User: Which surface does this 75-residue minibinder cover on its target, a bacterial HTH merR-type domain-containing protein?

Target sequence: MTSAKRIRLGKGLMKVGEIAEEAGVMPSTVKFYTEEGLLDVADRTLGGYRLYDRDKTIRRVIAIRAMTSRRLSLSELRPKRN

Starting binder: SEEEEREERLERLFYRLLRLFFRFIESRDPEDEAELLEQIGEVKRAAEEVRDNEELYRTYQYNLRQVEREVERRQ

The two are predicted to dock like this:
């Protein structure tokens, strides 16, 4: 694990894939929620990759899944709409 | 097709419902609550327009019930 990654995680800032892994969902699901305005992008890396506040974002993904957990919406499984 | 458009509209309305839900729980403003309750009603009405798609209809009835339970739990 790089020093830059360690510092970023210490600030509670996570990339899409890190949110997905911790929340137990696919990265495409996190991207979909972001595009729908359900998740807030807290910052971006110098390369332009989205960074999310860990605690707020994980809680929100879990809440969304709880409200749809027994009847998954097909749109959560479709990463591209256009 | 007209049926596909109804289903897509229902989906958009449901995710707007979730956006309003998260806004309300953060703000606790009565105006945000009123908008959320109005949106719940709109999604219920839109779901009736897809009743012929039994699986989709049941899915949205279930999802709406879960959203309503979360609203009640957080009030």
């Amino acid at each position: 694990m790089t020093s830059a990654k360690r510092i970023r995680l210490g600030k509670g800032l996570m990339k899409v894939g890190e949110i997905a892994e911790e929340a137990g969902v696919m990265p495409s699901t996190v991207k979909f929620y972001t595009e729908e305005g359900l998740l807030d992008v807290a910052d971006r890396t110098l390369g332009g990759y989205r960074l999310y506040d860990r605690d707020k974002t994980i809680r929100r993904v879990i809440a969304i899944r709880a409200m749809t957990s027994r009847r998954l919406s097909l749109s959560e499984l479709r990463p591209k709409r256009n | 097709s007209e049926e596909e458009e109804r289903e897509e509209r229902l989906e958009r309305l449901f995710y707007r419902l979730l956006r309003l839900f998260f806004r309300f729980i953060e703000s606790r403003d009565p105006e945000d609550e009123a908008e959320l309750l109005e949106q719940i009603g709109e999604v219920k009405r839109a779901a009736e327009e897809v009743r012929d798609n039994e699986e989709l209809y049941r899915t949205y009835q279930y999802n709406l019930r879960q959203v309503e339970r979360e609203v009640e739990r957080r009030q």

Model: It covers a largely helical surface with a hydrophobic patch formed by the target's Leu38, Ala63, Ile64 and Met67, bordered by positively charged Lys56 and Arg60. The binder's first helix lies across this patch, while its third meets the target's Met67, Thr68 and Arg71. All structures and binding effects described here are computed, not measured.

User: What does Leu18→Asp/Phe22→Lys do to the starting binder?

Model: This design is predicted to bind far more weakly. Both positions lie in the first helix, where Leu18 rests against the target's Leu38 and Met67, and Phe22 against its Leu38, Arg60, Ala63 and Ile64. The edited binder has no reliable placement, plausibly because burying charges on a greasy patch costs them their surrounding water.

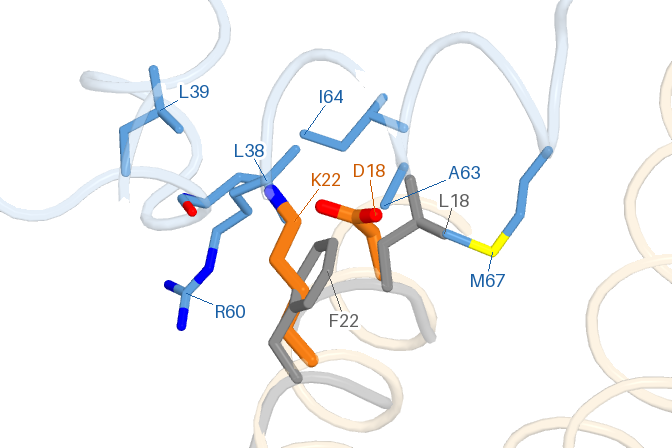
Leu18→Asp/Phe22→Lys is overlaid on the earlier pose, with old side chains gray, new ones orange, and target residues, including Leu38, Ile64 and Met67, blue. Throughout, dashed lines are the polar contacts of just the one model drawn; the discussion ignores those that don't recur across predictions.

User: What about Phe22→Glu/Glu26→Ser?

Model: It is predicted to bind much worse than the start. The edits remove the aromatic ring and the acid that forms salt bridges with the target's Lys56 and Arg60. No dependable pose emerges, and either loss could be responsible.

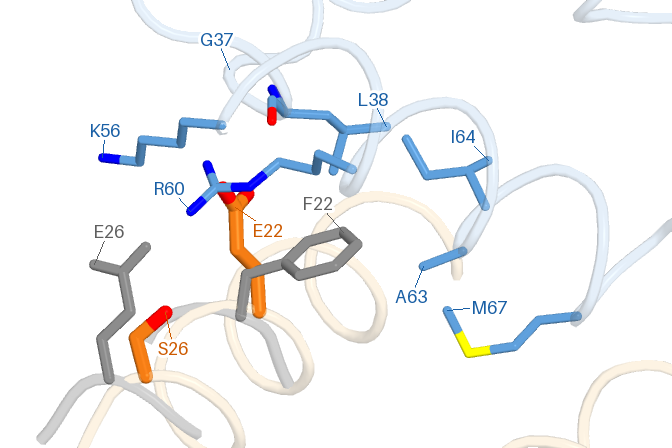
Phe22→Glu/Glu26→Ser is laid onto the earlier pose beside the target's Leu38, Lys56, Arg60 and Ile64.

User: How does Arg19→Trp/Asn63→Ser fare?

Model: Predicted binding is about the same, so the start remains the best design so far. In the first helix, Trp19 keeps arginine's contact with the target's Gly37 but loses Leu38 and a hydrogen bond to the Glu36 backbone. In the third, Ser63 trades packing against the target's Thr68 for a hydrogen bond to the backbone of Met67, which the binder's Leu18 stops touching. Gains and losses may cancel.

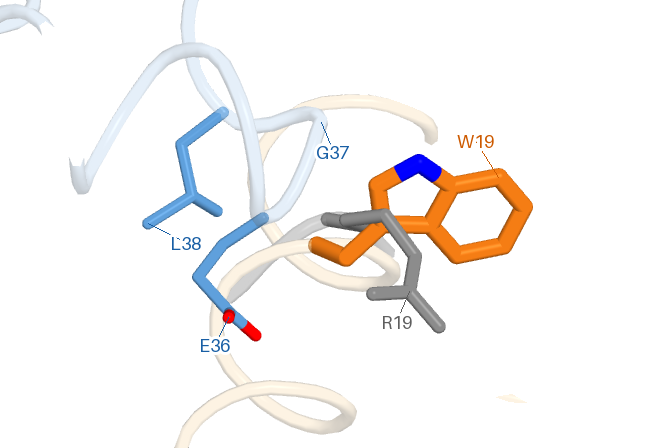
Arg19→Trp appears with the target's Glu36, Gly37 and Leu38.

User: And Leu18→Phe/Glu70→Asn?

Model: The pair is predicted to bind worse than the start. Both original residues touch the target's Met67, Glu70 from the third helix, but the new pose is too uncertain to read. Phenylalanine may be too bulky here, or the shorter asparagine may give up useful packing.

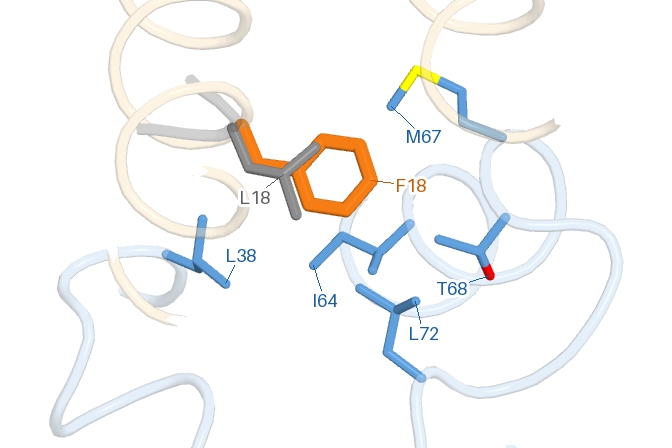
Leu18→Phe is shown among the target's Leu38, Ile64, Met67 and Thr68.

User: What happens with Leu18→Lys/Tyr62→Phe?

Model: Binding is predicted to be far weaker than for the start. Tyr62, in the third helix, only grazes the target's Ser69, whereas Leu18 sits on the hydrophobic patch. A charge at position 18 is thus the likelier culprit, though there is no trustworthy pose to check.

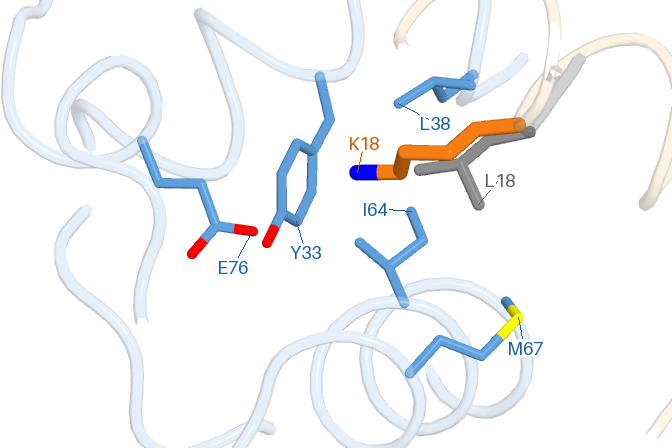
Leu18→Lys is superimposed on the earlier pose near the target's Leu38, Ile64 and Met67.

User: How about Leu18→Glu/Val67→Ile?

Model: This too is predicted to bind much worse, leaving the start in place. The binder's Val67 touches the target's Met67 from the third helix, and isoleucine is a mild replacement. The new contacts cannot be assigned, but aspartate, lysine and glutamate at position 18 all accompany large losses, suggesting that it needs a nonpolar side chain.

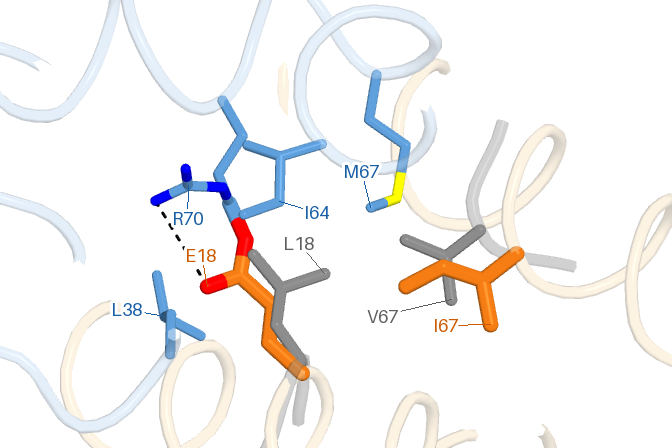
Leu18→Glu/Val67→Ile is drawn with the target's Leu38, Ile64, Met67 and Arg70.

User: What comes of Leu18→Ile/Thr59→His?

Model: It is predicted to bind more tightly and becomes the best design so far, so both edits carry forward. Ile18 keeps the target's Leu38 and Met67 and adds Ile64. In the third helix, His59 lies against the target's Thr68, whereas threonine meets Arg71.

The binder also shifts. Its Phe14 gains the target's Met67, its Tyr15 gains Thr68, and its Asn63 exchanges Thr68 for a hydrogen bond to the Met67 backbone, while its Arg19 loses Leu38. Isoleucine's different branching may suit the patch, but the credit cannot be divided between the edits.

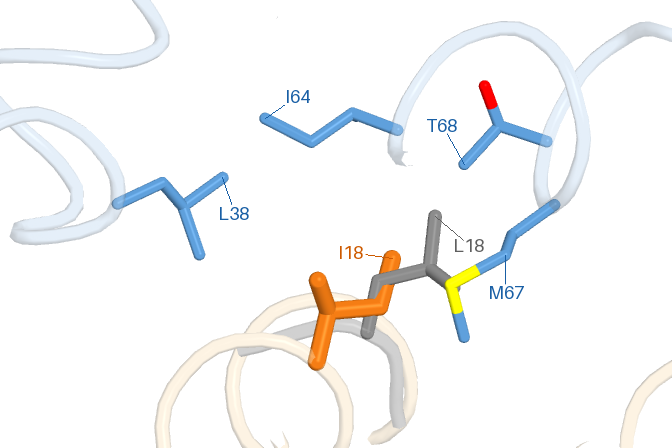
Leu18→Ile is seen with the target's Leu38, Ile64, Met67 and Thr68.

User: From there, what does Phe24→Tyr/Glu26→Asp do?

Model: The result is predicted to bind better, and both first-helix edits are kept. Position 24 has no lasting target contact with either ring. Asp26, like the longer glutamate, forms salt bridges with the target's Lys56 and Arg60 while sitting near the similarly charged Asp40. The binder's Ile18 loses its contact with Ile64, so the contacts do not explain the gain.

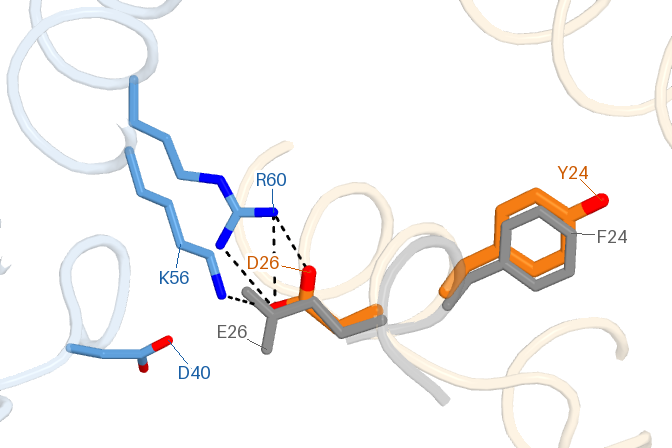
Phe24→Tyr/Glu26→Asp is shown by the target's Asp40, Lys56 and Arg60, with the old binder laid onto the new pose.

User: And Phe14→Leu/Glu54→Pro?

Model: It is predicted to bind about as well as the best design so far, and is not adopted. In the first helix, the smaller Leu14 keeps the target's Thr68 but loses Met67. Position 54, in the third, makes no steady contact either way. The pose moves, bringing the binder's Arg19 onto the target's Leu38 and its Leu56 onto Arg70, which may compensate.

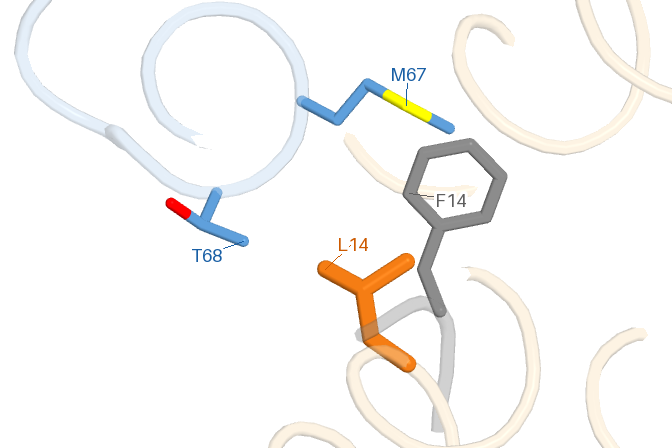
Phe14→Leu appears beside the target's Met67 and Thr68.

User: What about Phe14→Leu/Tyr62→Arg?

Model: This combination is predicted to bind more tightly, making it the best design so far. Leu14 again keeps only the target's Thr68, and neither residue at 62 holds a target contact. As the pose adjusts, the binder's Arg19 regains the target's Leu38 and its Gln66 regains Met67. Since Leu14 brings no net gain alongside Pro54, the partner edit seems to matter, but whether Arg62 helps or Pro54 hinders is unresolved.

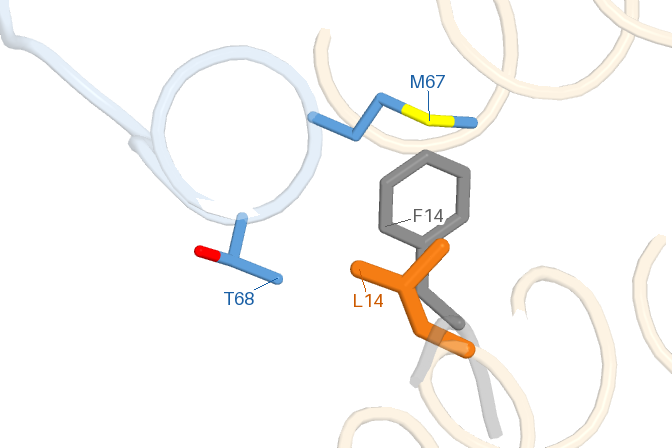
Phe14→Leu is pictured with the target's Met67 and Thr68.

User: With those edits in place, how does Phe22→Arg/Glu55→Gln do?

Model: It is predicted to bind far more weakly. Glu55, in the third helix, merely brushes the target's Arg70 and Arg71, while Phe22 nestles against its Leu38, Arg60 and Ile64. No convincing pose remains, perhaps because arginine brings a positive charge onto hydrophobic residues and next to Arg60.

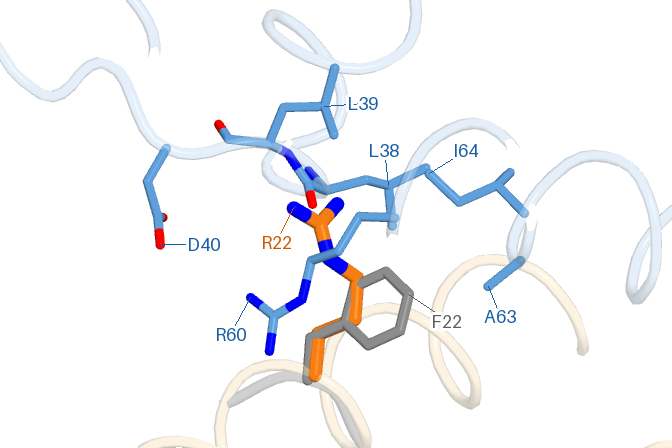
Phe22→Arg is overlaid on the earlier pose near the target's Leu38, Asp40, Arg60 and Ile64.

User: What is the effect of Asn53→Ser/Glu68→Ala?

Model: The design is predicted to bind much worse than the best design so far. Binder position 53 is in a loop and 68 in the third helix, and neither steadily touches the target before or after. The contacts offer no explanation; an effect on the binder's own fold is one possibility.

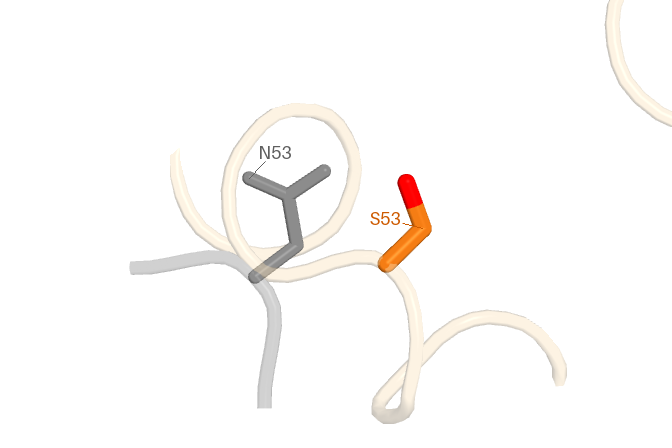
Asn53→Ser is shown with no target residue near enough to draw.

User: And Tyr15→Met/Gln66→Lys?

Model: These edits give a design predicted to bind more weakly. Tyr15, in the first helix, spans the target's Phe32, Leu38 and Thr68, while methionine reaches only the first two. Lys66 preserves glutamine's contact with the target's Met67 from the third helix. Losing the broad, rigid ring may be the cost, although the added charge could contribute.

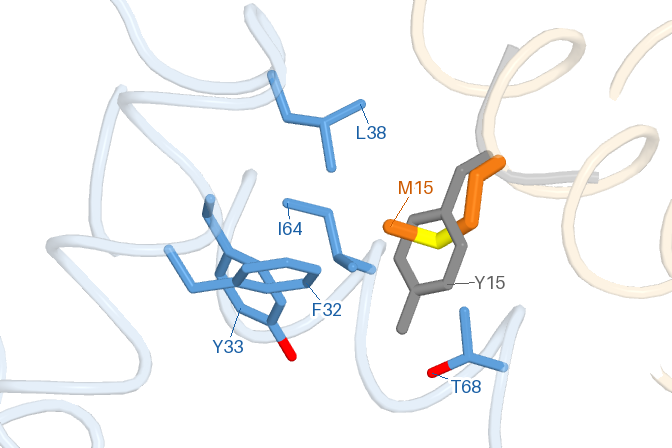
Tyr15→Met sits among the target's Phe32, Tyr33, Leu38 and Thr68.

User: How does Glu35→Ala/Arg58→Gly compare?

Model: Predicted binding is essentially unchanged, and the best design so far stands. These positions, in the binder's second and third helices respectively, have no persistent target contact in either form, which fits the outcome.

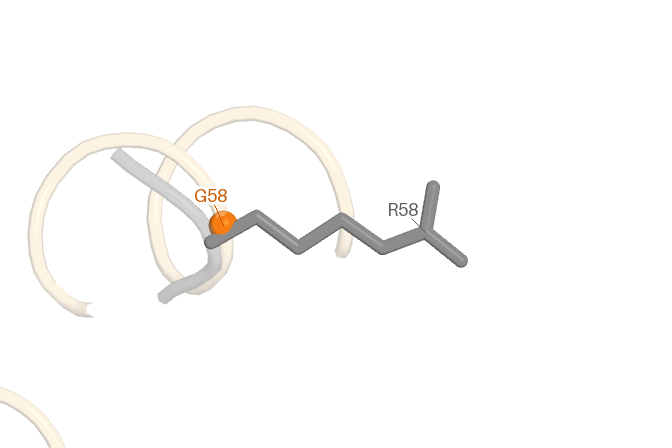
Arg58→Gly is shown without target residues, as none lies close enough.

User: What does Tyr15→Arg/Phe21→Arg give?

Model: A design predicted to bind far worse. Arg15 retains the target's Phe32 but loses Leu38 and Thr68, while Arg21, also in the first helix, still meets Met67. The binder repositions, with its Phe22 trading the target's Leu38 for Ala63 and its Gln66 leaving Met67. Flexible, charged side chains probably cover this nonpolar surface less well than rings do.

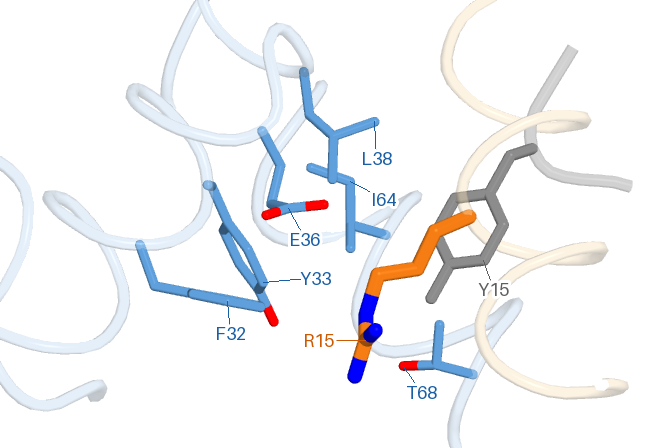
Tyr15→Arg is drawn near the target's Phe32, Glu36, Leu38 and Thr68.

User: What about Asp26→Gln/His59→Asn?

Model: Compared with the best design so far, it is predicted to bind much more weakly. Gln26 replaces the salt bridges to the target's Lys56 and Arg60 with a hydrogen bond to Arg60. His59 rests against the target's Thr68 and Arg70 and hydrogen-bonds to the Ser69 backbone, whereas asparagine only skims that region. The binder's Arg19 and Gln66 also lose the target's Leu38 and Met67, respectively. Both edges of the interface appear to loosen.

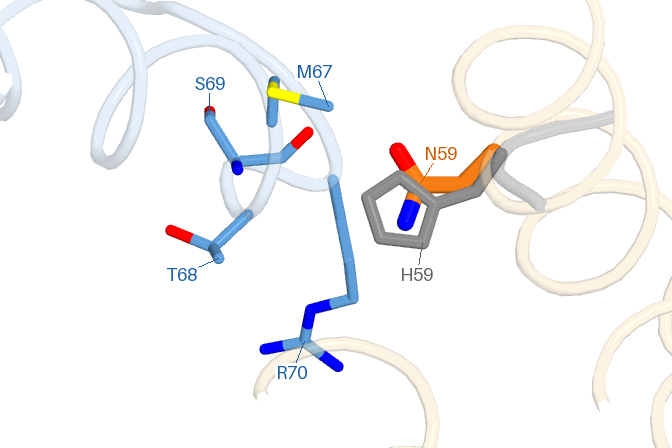
His59→Asn appears alongside the target's Met67, Thr68, Ser69 and Arg70.

User: How does Phe22→Tyr/Glu55→Thr turn out?

Model: It is predicted to bind far worse. Tyr22 keeps the target's Arg60 and Ile64 but loses Leu38, and Thr55 gives up glancing contacts with Arg70 and Arg71. Even an added hydroxyl may be hard to accommodate on this patch, though the edit at 55 cannot be ruled out.

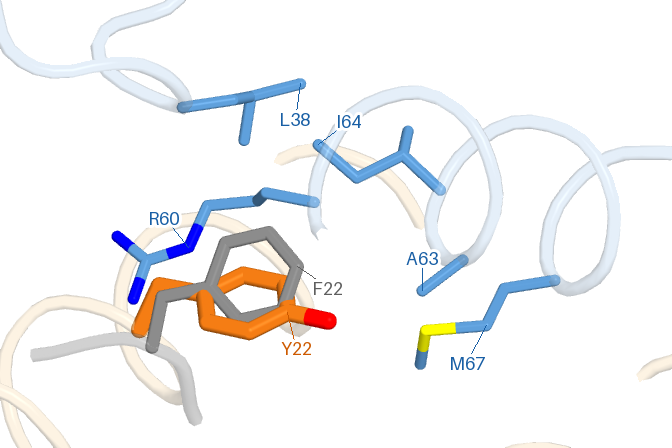
Phe22→Tyr is seen among the target's Leu38, Arg60, Ala63 and Ile64.

User: And Asp26→Ile/His59→Leu?

Model: Much weaker binding is predicted. Ile26 loses the salt bridges and finds no stable contact. Leu59 keeps the target's Thr68 but loses Arg70, and its side chain cannot hydrogen-bond to Ser69. The binder's Arg19 also leaves the target's Leu38. New hydrogen bonds from the binder's Arg62 to the target's backbone at Ala66 and Ser69 apparently do not make up the difference.

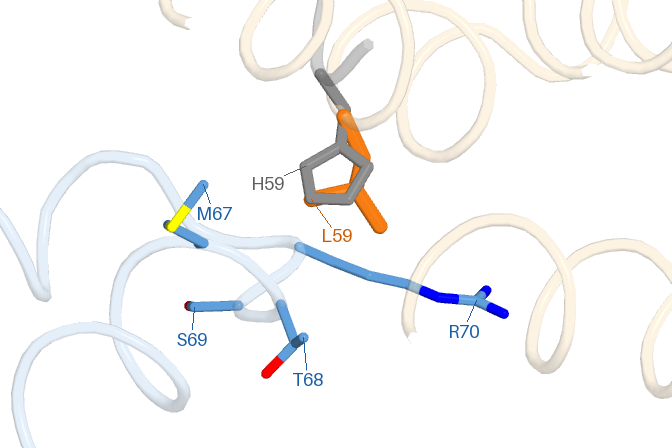
His59→Leu is shown with the target's Met67, Thr68, Ser69 and Arg70.

User: Which design is best overall?

Model: The one carrying Phe14→Leu/Leu18→Ile/Phe24→Tyr/Glu26→Asp/Thr59→His/Tyr62→Arg. It is predicted to bind far better than the start, with a confidently modelled interface.

Final sequence: SEEEEREERLERLLYRLIRLFFRYIDSRDPEDEAELLEQIGEVKRAAEEVRDNEELYRHYQRNLRQVEREVERRQ

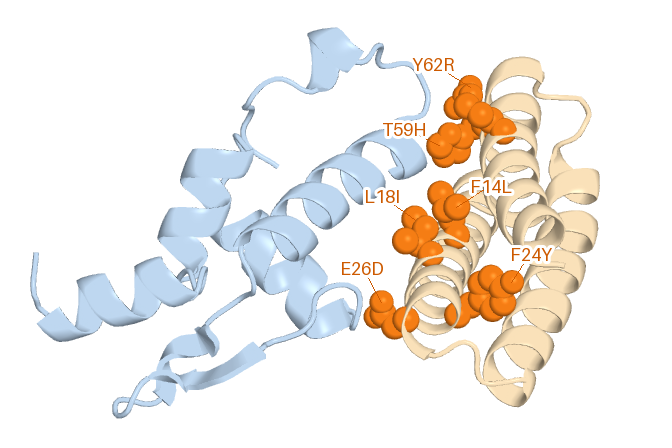
The whole final complex shows the target in pale blue and the binder in pale orange, with side chains that differ from the start as orange spheres.

User: What does this target want from a binder?

Model: The predictions favor a first helix with a hydrophobic face. That means a branched aliphatic residue such as Ile18 against the target's Leu38 and Met67, and phenylalanine at 22 against its Leu38, Arg60 and Ile64. Aromatic Tyr15 and Phe21 extend the cover to the target's Phe32 and Met67, and leucine suffices at 14, against Thr68.

Around that core, they favor polar anchors: an acid at binder position 26 for the target's Lys56 and Arg60, and histidine at 59 for its loop from Thr68 to Arg70. The binder's Arg19 and Asn63 add hydrogen bonds to the target's backbone, though they appear replaceable, and its Glu7 pairs with the target's Arg70.

The predictions disfavor charges at binder positions 18 and 22, phenylalanine at 18, tyrosine at 22, losing the rings at 15 and 21, and removing Asp26 and His59 together. Positions away from the interface are not automatically free to change, as Asn53→Ser/Glu68→Ala shows. Because the edits come in pairs, each preference at a single position remains an inference.